Q: An arginine projects from a strand of the target, a CENP-V/GFA domain-containing protein from Burkholderiales, toward a helical minibinder of 93 residues.

The target sequence is: MNELPLHEGGCLCGAVRYRIEGEPLTSGLCHCASCRRASGAPAVAWLTVHRDRFDWLTGAPFSYRSSPGVLRTFCGQCGTPLTYRRAGEETLDVTTATLDAPQDYPPREDTWPEERLPWFPCLASEAGAARLG

The starting binder is: GNEHLSEEEIIERIQNYRDEAEILQEMLIDIIPPGELSIPNLKSLIQNVEDAIEEVEELSEDHDYEELEEILEMLQEMKEVLEYLIEIEEEAQ

Here is the predicted structure of the unmutated complex.
């Protein structure tokens, strides 16, 4: 019996929606400067899935080739960042916060921690602002 | 430039450009559903395709691999489809 649960998400305005089948591969929090500029957030939570487990359901996103082989998608109406994909990988990353149930996928690791803003997550982090790692 | 890349580095770049071309093709297919064509989205995607073409052409100037020609053909075909879609959408206005 093949039981692949479905997870849906989408942009702020609802023009672009997507679906993920099955369990994600990894869940992480990226601190790199490119993710910060692409989102306007101090860090971005990403859910990594196999590319063949992801489908666009409603609308079509805009895309931006941010570097050779890297394609970022976002909603052309409201700007919500949606996916990140790198050539040579069989996976793509989905912005965790745009899932309908993002609470189910807490990040389990930090990526690019050397680029972490010194005040993040110290604003209201667990165990207080003095601990960063 | 590219003329100093090792054979292993060239092969890796070729594989990455092939994968990127496939990604761009998937994006094109996702845009095509009737009634959802957006001229700004089509123009954004054609720019992504044109940038990839330019990079593959630059690599092919110094390296004579048949696979680079195949990738260029794929990218050029996508550009032609995008130009056609833009044209018919503009004429329908």
């Amino acid at each position: 019996m093949n039981e692949l649960p479905l997870h849906e998400g989408g942009c702020l305005c609802g023009a672009v929606r997507y679906r993920i089948e099955g369990e994600p591969l990894t869940s992480g929090l990226c601190h790199c400067a490119s993710c910060r500029r692409a989102s306007g957030a101090p860090a971005v939570a990403w859910l990594t899935v196999h590319r063949d487990r992801f489908d666009w359901l409603t609308g079509a996103p805009f895309s931006y080739r941010s570097s050779p082989g890297v394609l970022r998608t976002f909603c052309g109406q409201c700007g919500t960042p949606l996916t990140y994909r790198r050539a040579g990988e069989e996976t793509l990353d989905v912005t965790t916060a745009t899932l309908d149930a993002p609470q189910d996928y807490p990040p389990r690791e930090d990526t690019w921690p050397e680029e972490r803003l010194p005040w993040f997550p110290c604003l209201a982090s667990e165990a207080g602002a003095a601990r960063l790692g | 430039g590219n003329e100093h890349l090792s054979e292993e580095e060239i092969i890796e770049r070729i594989q990455n450009y092939r994968d990127e071309a496939e990604i761009l093709q998937e994006m094109l297919i996702d845009i095509i559903p009737p009634g959802e064509l957006s001229i700004p989205n089509l123009k954004s995607l054609i720019q992504n395709v044109e940038d990839a073409i330019e990079e593959v052409e630059e690599l092919s100037e110094d390296h004579d691999y048949e696979e680079l020609e195949e990738i260029l053909e794929m990218l050029q075909e996508m550009k032609e489809v995008l130009e056609y879609l833009i044209e018919i959408e503009e004429e329908a206005q």

How does the binder meet that arginine?

A: Target Arg65 lies between binder Glu20 on helix 1 and Glu55 on helix 2. All structures and binding effects here are computed predictions, not experimental findings.

Q: What is the expected effect of N48Y, on helix 2?

A: It is expected to diminish binding greatly. Binder Asn48 hydrogen-bonds to the backbone of target Ser63 and Arg65, and to the Ser63 side chain. Tyrosine removes the amide suited to that strand, but the variant cannot be placed reliably, so the cause is uncertain.

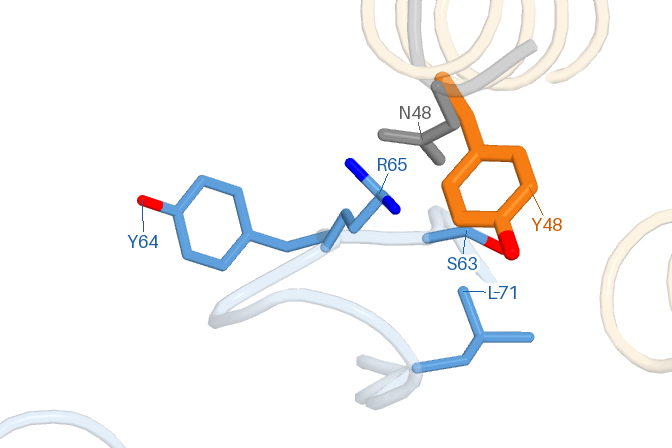
N48Y near target Ser63, Tyr64, Arg65 and Leu71, with the old side chain gray, the new one orange and target residues blue. Only one of the repeated predictions is pictured each time, with dashes for its possible hydrogen bonds; a bond that most other predictions lack is treated as absent in the text.

Q: Does L24S, on helix 1, push affinity up or down?

A: Far down, by prediction. Binder Leu24 rests against target Leu71. Small, polar serine probably leaves that hydrophobic surface uncovered, and no dependable complex emerges.

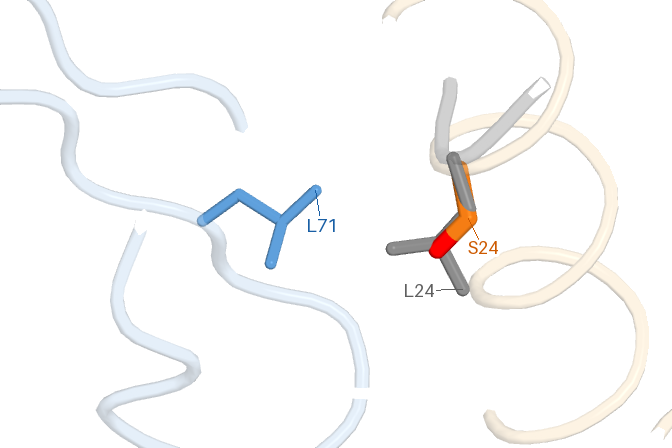
L24S beside target Leu71.

Q: Would ordering E20M give me a better binder?

A: No, a much worse one is predicted, with no clear docking. Binder Glu20 forms a salt bridge with target Arg65 and a hydrogen bond to the Gly69 backbone. Methionine offers similar length without the carboxylate that likely secures both.

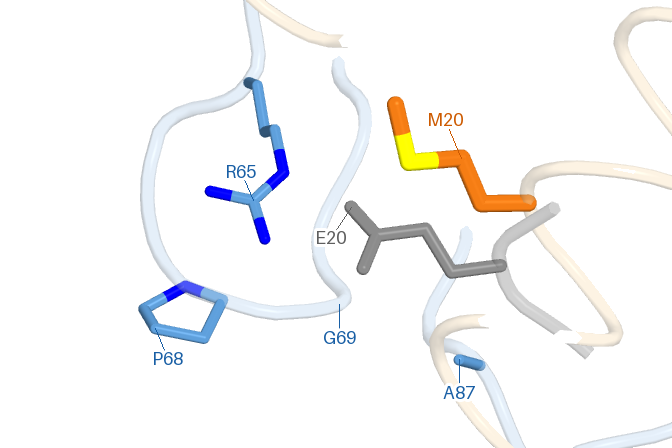
E20M overlaid on the earlier pose, with target Arg65, Pro68, Gly69 and Ala87.

Q: Does N41L favor or disfavor binding?

A: It disfavors binding in the model. On helix 2, binder Asn41 hydrogen-bonds to the backbone of target Pro61 and touches Phe62. The variant's placement is uncertain, but leucine's side chain cannot supply that bond.

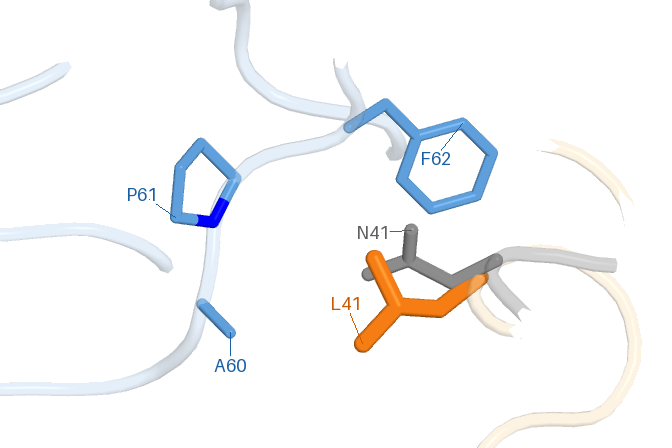
N41L near target Ala60, Pro61 and Phe62.

Q: Does S38F improve binding?

A: No, predicted binding worsens. Binder Ser38, in the loop between these helices, only grazes target Phe62. A second aromatic ring might seem a natural partner, yet no convincing pose results, and that faint original contact does not explain why.

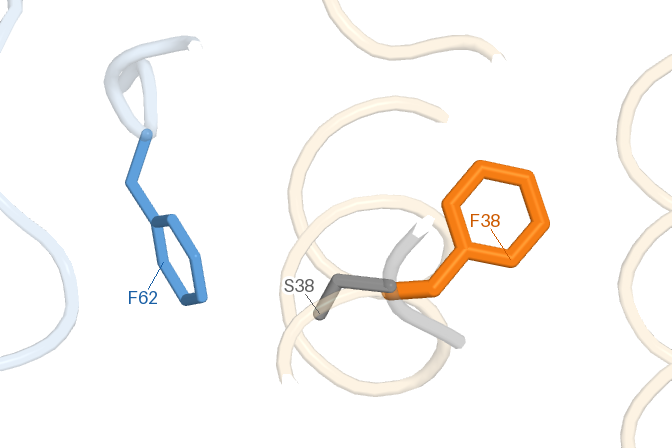
S38F beside target Phe62.

Q: What should I expect from P40H?

A: Weaker predicted binding, with an unresolved pose. Early in helix 2, binder Pro40 lies against target Phe62. Proline's compact, rigid ring may provide a fit or local shape that histidine cannot reproduce.

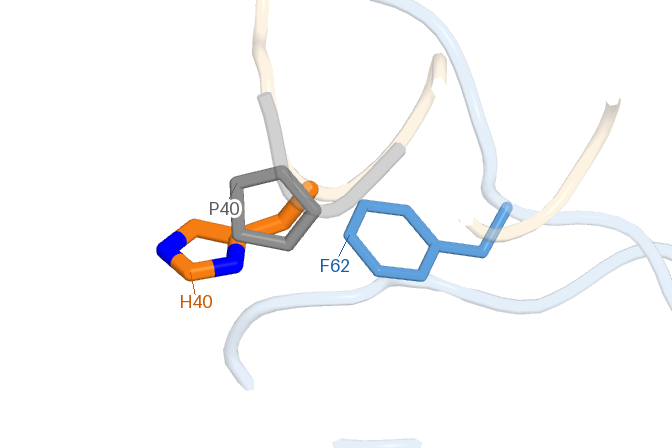
P40H beside target Phe62.

Q: Which way does E55L move affinity?

A: Down, in the prediction. Binder Glu55 pairs with target Arg65 and touches Pro68. The variant has no trustworthy placement, plausibly because leucine cannot balance the arginine's charge.

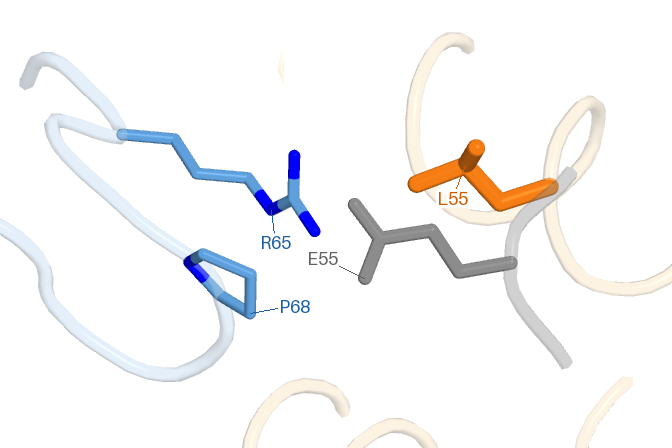
E55L near target Arg65 and Pro68.

Q: Would E20R be a better binder to order?

A: No, it is predicted to be far worse. Binder Glu20's attraction to target Arg65 would presumably become repulsion, and the docking is again uncertain. Since neutral methionine also fares badly, losing the acid may be damaging enough.

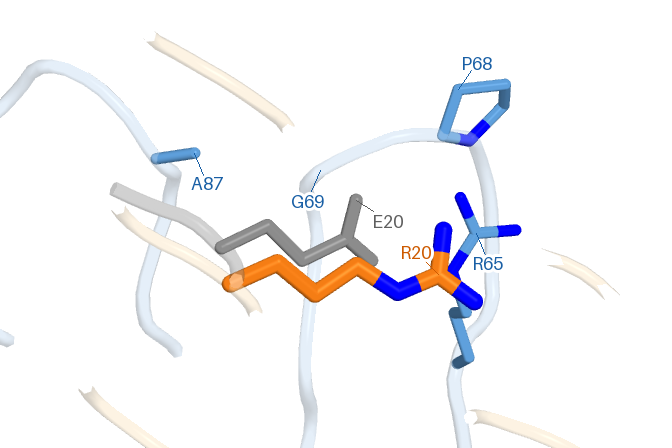
E20R overlaid on the earlier pose, with target Arg65, Pro68, Gly69 and Ala87.

Q: Is P34L favorable or unfavorable?

A: Strongly favorable in the model, and it becomes the baseline. Binder Pro34, at the end of helix 1, has no stable target contact. Leucine brushes target Trp56, Leu57 and Gly59, while binder Leu37 gains contact with target Ala60. Such light contacts hardly explain the gain, so replacing proline may also let the helix end settle better.

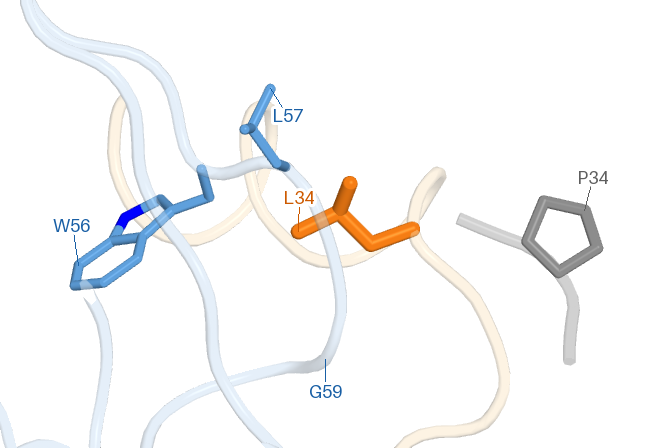
P34L near target Trp56, Leu57 and Gly59, with the old binder overlaid on the new pose.

Q: Does adding A52V to that baseline improve binding?

A: Yes, by prediction, and it is carried forward. On helix 2, binder Ala52 just reaches target Arg65, whereas valine sits against it, probably supporting its hydrocarbon stem. The gain comes despite binder Asp19 losing a hydrogen bond to the target Gly88 backbone, and Glu55 losing contact with target Pro68.

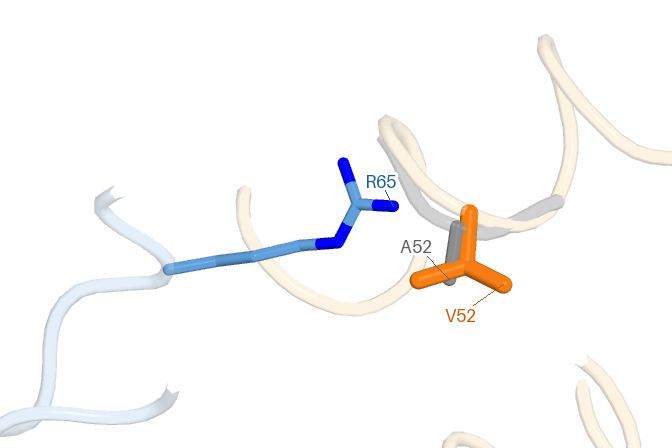
A52V beside target Arg65.

Q: What effect is expected from S44N?

A: A large predicted loss of binding. Binder Ser44, on helix 2, here only skims target Phe62 and Ser63. Asparagine contacts the former and hydrogen-bonds to the latter, and binder Met27 and Ile31 gain contacts too. However, binder Glu20, Leu24 and Leu37 lose close contact with target Arg65, Leu71 and Ala60, respectively. The larger side chain may shift the whole binder.

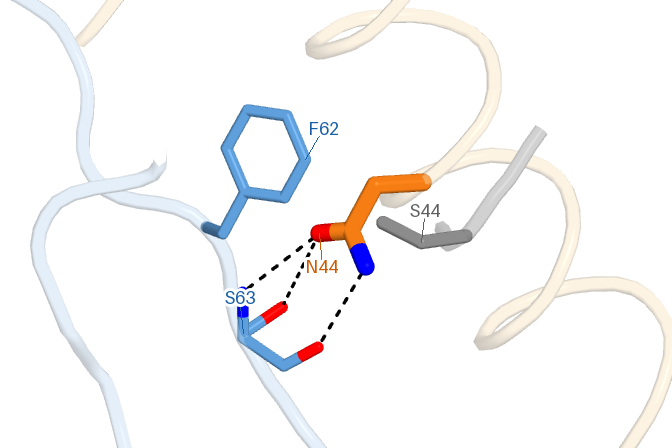
S44N near target Phe62 and Ser63.

Q: Does D19H send affinity up or down?

A: Neither direction, the model suggests, so the baseline stands. On helix 1, histidine meets target Ala87 and Gly88 just as binder Asp19 does, although Glu20 fits less closely against target Arg65. This small, uncharged patch apparently has little need for an acid.

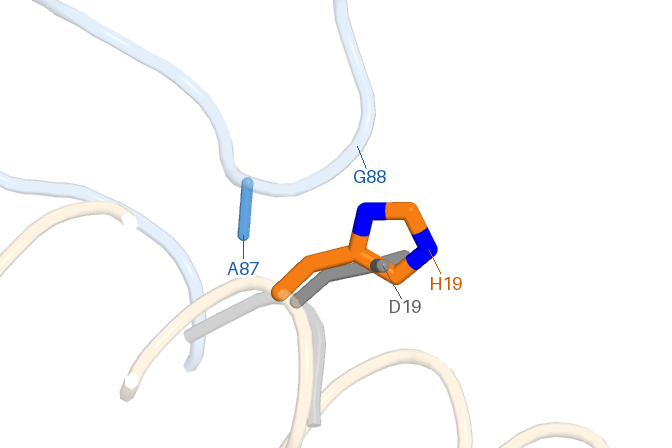
D19H near target Ala87 and Gly88.

Q: Would ordering E20D improve on what I have?

A: No, a worse binder is predicted. Aspartate keeps the salt bridge to target Arg65 and the hydrogen bond to Gly69, but loses close contact with Gly69 and Ala87. Elsewhere, binder Asp30 replaces Glu26 as the partner of target Arg85, and binder Leu37 leaves target Ala60. The shorter acid may keep its bonds only by pulling the interface out of position.

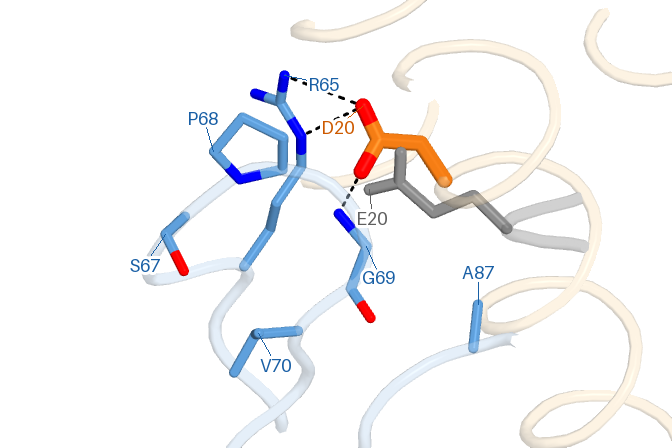
E20D with target Arg65, Ser67, Pro68, Gly69, Val70 and Ala87.

Q: Does I23M work for or against binding?

A: For it, in the prediction, and it joins P34L/A52V in the baseline. Binder Ile23, on helix 1, here contacts target Arg85 and Ala87. Methionine keeps both and adds Val70 and Leu71, while binder Leu34 settles against target Trp56. A side chain without isoleucine's branch beside the backbone may fit this hollow more easily.

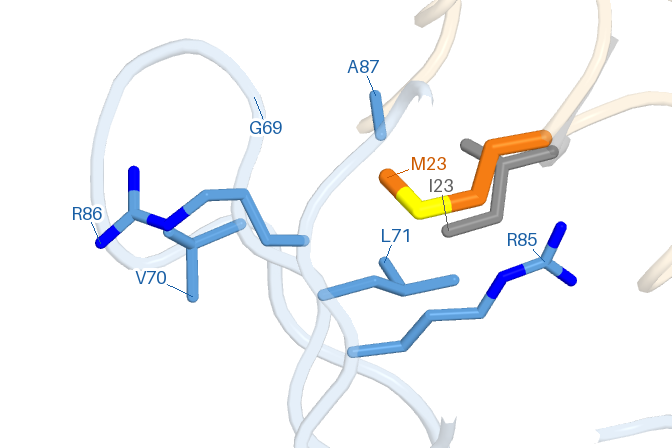
I23M with target Gly69, Val70, Leu71, Arg85, Arg86 and Ala87.

Q: Does N48W improve binding?

A: No, it is predicted to be roughly neutral and is not kept. Tryptophan trades binder Asn48's hydrogen bonds for broad contact with target Ser63, Tyr64, Arg65 and Leu71, which may compensate, while binder Leu24 loses touch with Leu71. Neither bulk nor lost hydrogen bonds alone can therefore explain the tyrosine result, which comes from a different baseline.

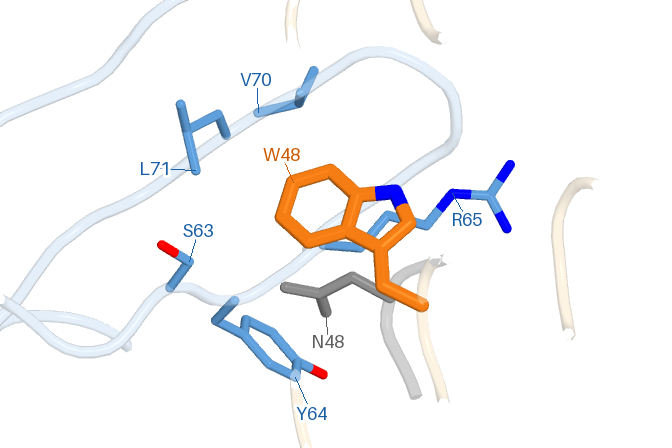
N48W with target Ser63, Tyr64, Arg65, Val70 and Leu71.

Q: What is E26M expected to do?

A: It is expected to have essentially no effect, leaving the baseline unchanged. Binder Glu26, on helix 1, forms salt bridges with target Arg51 and Arg85, whereas methionine makes no lasting contact. Those ion pairs may be worth little because water competes for the charges.

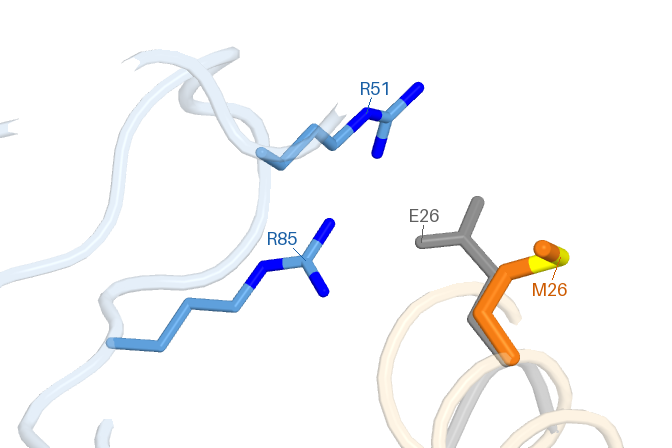
E26M near target Arg51 and Arg85.

Q: Does Y17W raise or lower affinity?

A: Neither, by prediction, and it is set aside. Binder Tyr17, on helix 1, makes only glancing contact with target Arg65, and tryptophan makes no persistent contact. The position seems too peripheral for a larger ring to help.

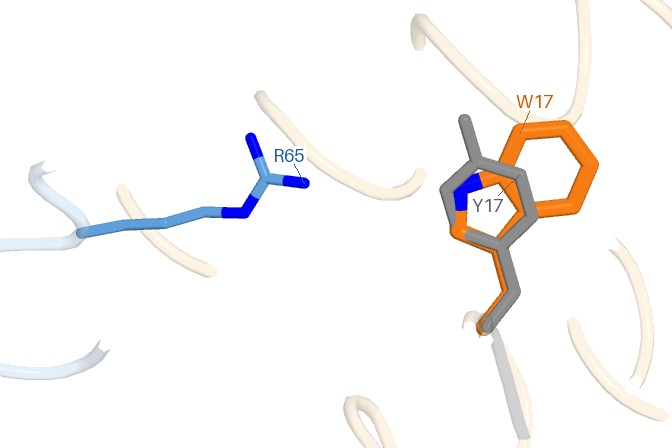
Y17W near target Arg65.

Q: Would P40I give me a better binder?

A: No, a far worse one in the model. Like binder Pro40, isoleucine touches target Phe62. Binder Asn41 gains a hydrogen bond to the target Ala60 backbone, but Ser44 loses the one it makes in this baseline to target Ser63. Together with the histidine trial, this suggests that proline helps position the start of helix 2.

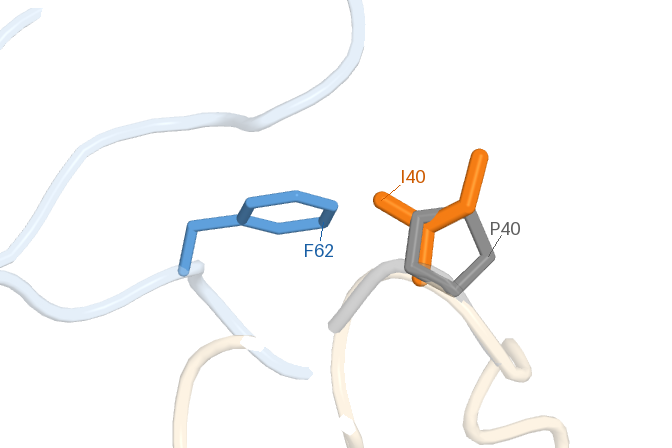
P40I beside target Phe62.

Q: Does M23L favor or disfavor binding?

A: It does neither in the prediction, so methionine stays. Leucine at binder position 23 keeps target Leu71, Arg85 and Ala87 but loses Val70. That contact thus seems dispensable, and methionine's advantage over isoleucine may lie in reaching Leu71 or in backbone fit.

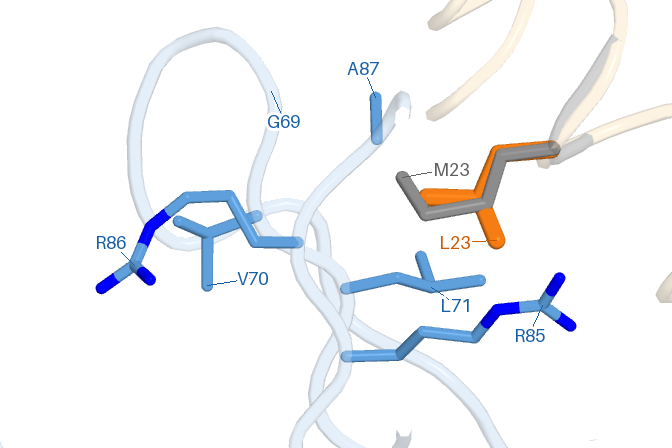
M23L with target Gly69, Val70, Leu71, Arg85, Arg86 and Ala87.

Q: Which design comes out best overall?

A: I23M/P34L/A52V, which has a confidently modeled interface and is predicted to bind far better than the starting design.

Its sequence is: GNEHLSEEEIIERIQNYRDEAEMLQEMLIDIIPLGELSIPNLKSLIQNVEDVIEEVEELSEDHDYEELEEILEMLQEMKEVLEYLIEIEEEAQ

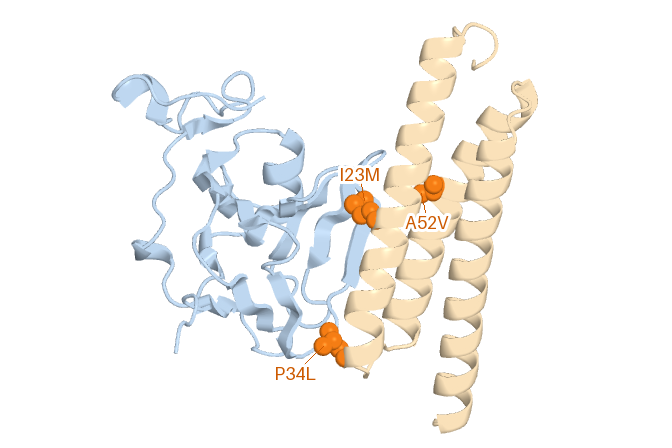
The final complex, with the target pale blue, the binder pale orange and the mutated side chains as orange spheres.

Q: What does this target want from a binder?

A: Around target Arg65, the predictions favor glutamates at binder positions 20 and 55, with valine at 52. Position 20 appears to need both charge and reach.

They favor hydrophobic cover along helix 1: methionine or leucine at 23 and leucine at 24 against target Leu71, and leucine at 34 by target Trp56 and Ala60.

Along target Pro61 to Arg65, they favor binder Pro40, Asn41, a small Ser44, and Asn48, where tryptophan is a roughly equal alternative. Binder positions 17, 19 and 26 tolerate the substitutions tried.

The predictions argue against removing the acids beside target Arg65, making binder position 24 small and polar, replacing Pro40, or introducing Phe38, Leu41, Asn44 or Tyr48. A new local contact is no assurance of better predicted binding when the rest of the interface shifts.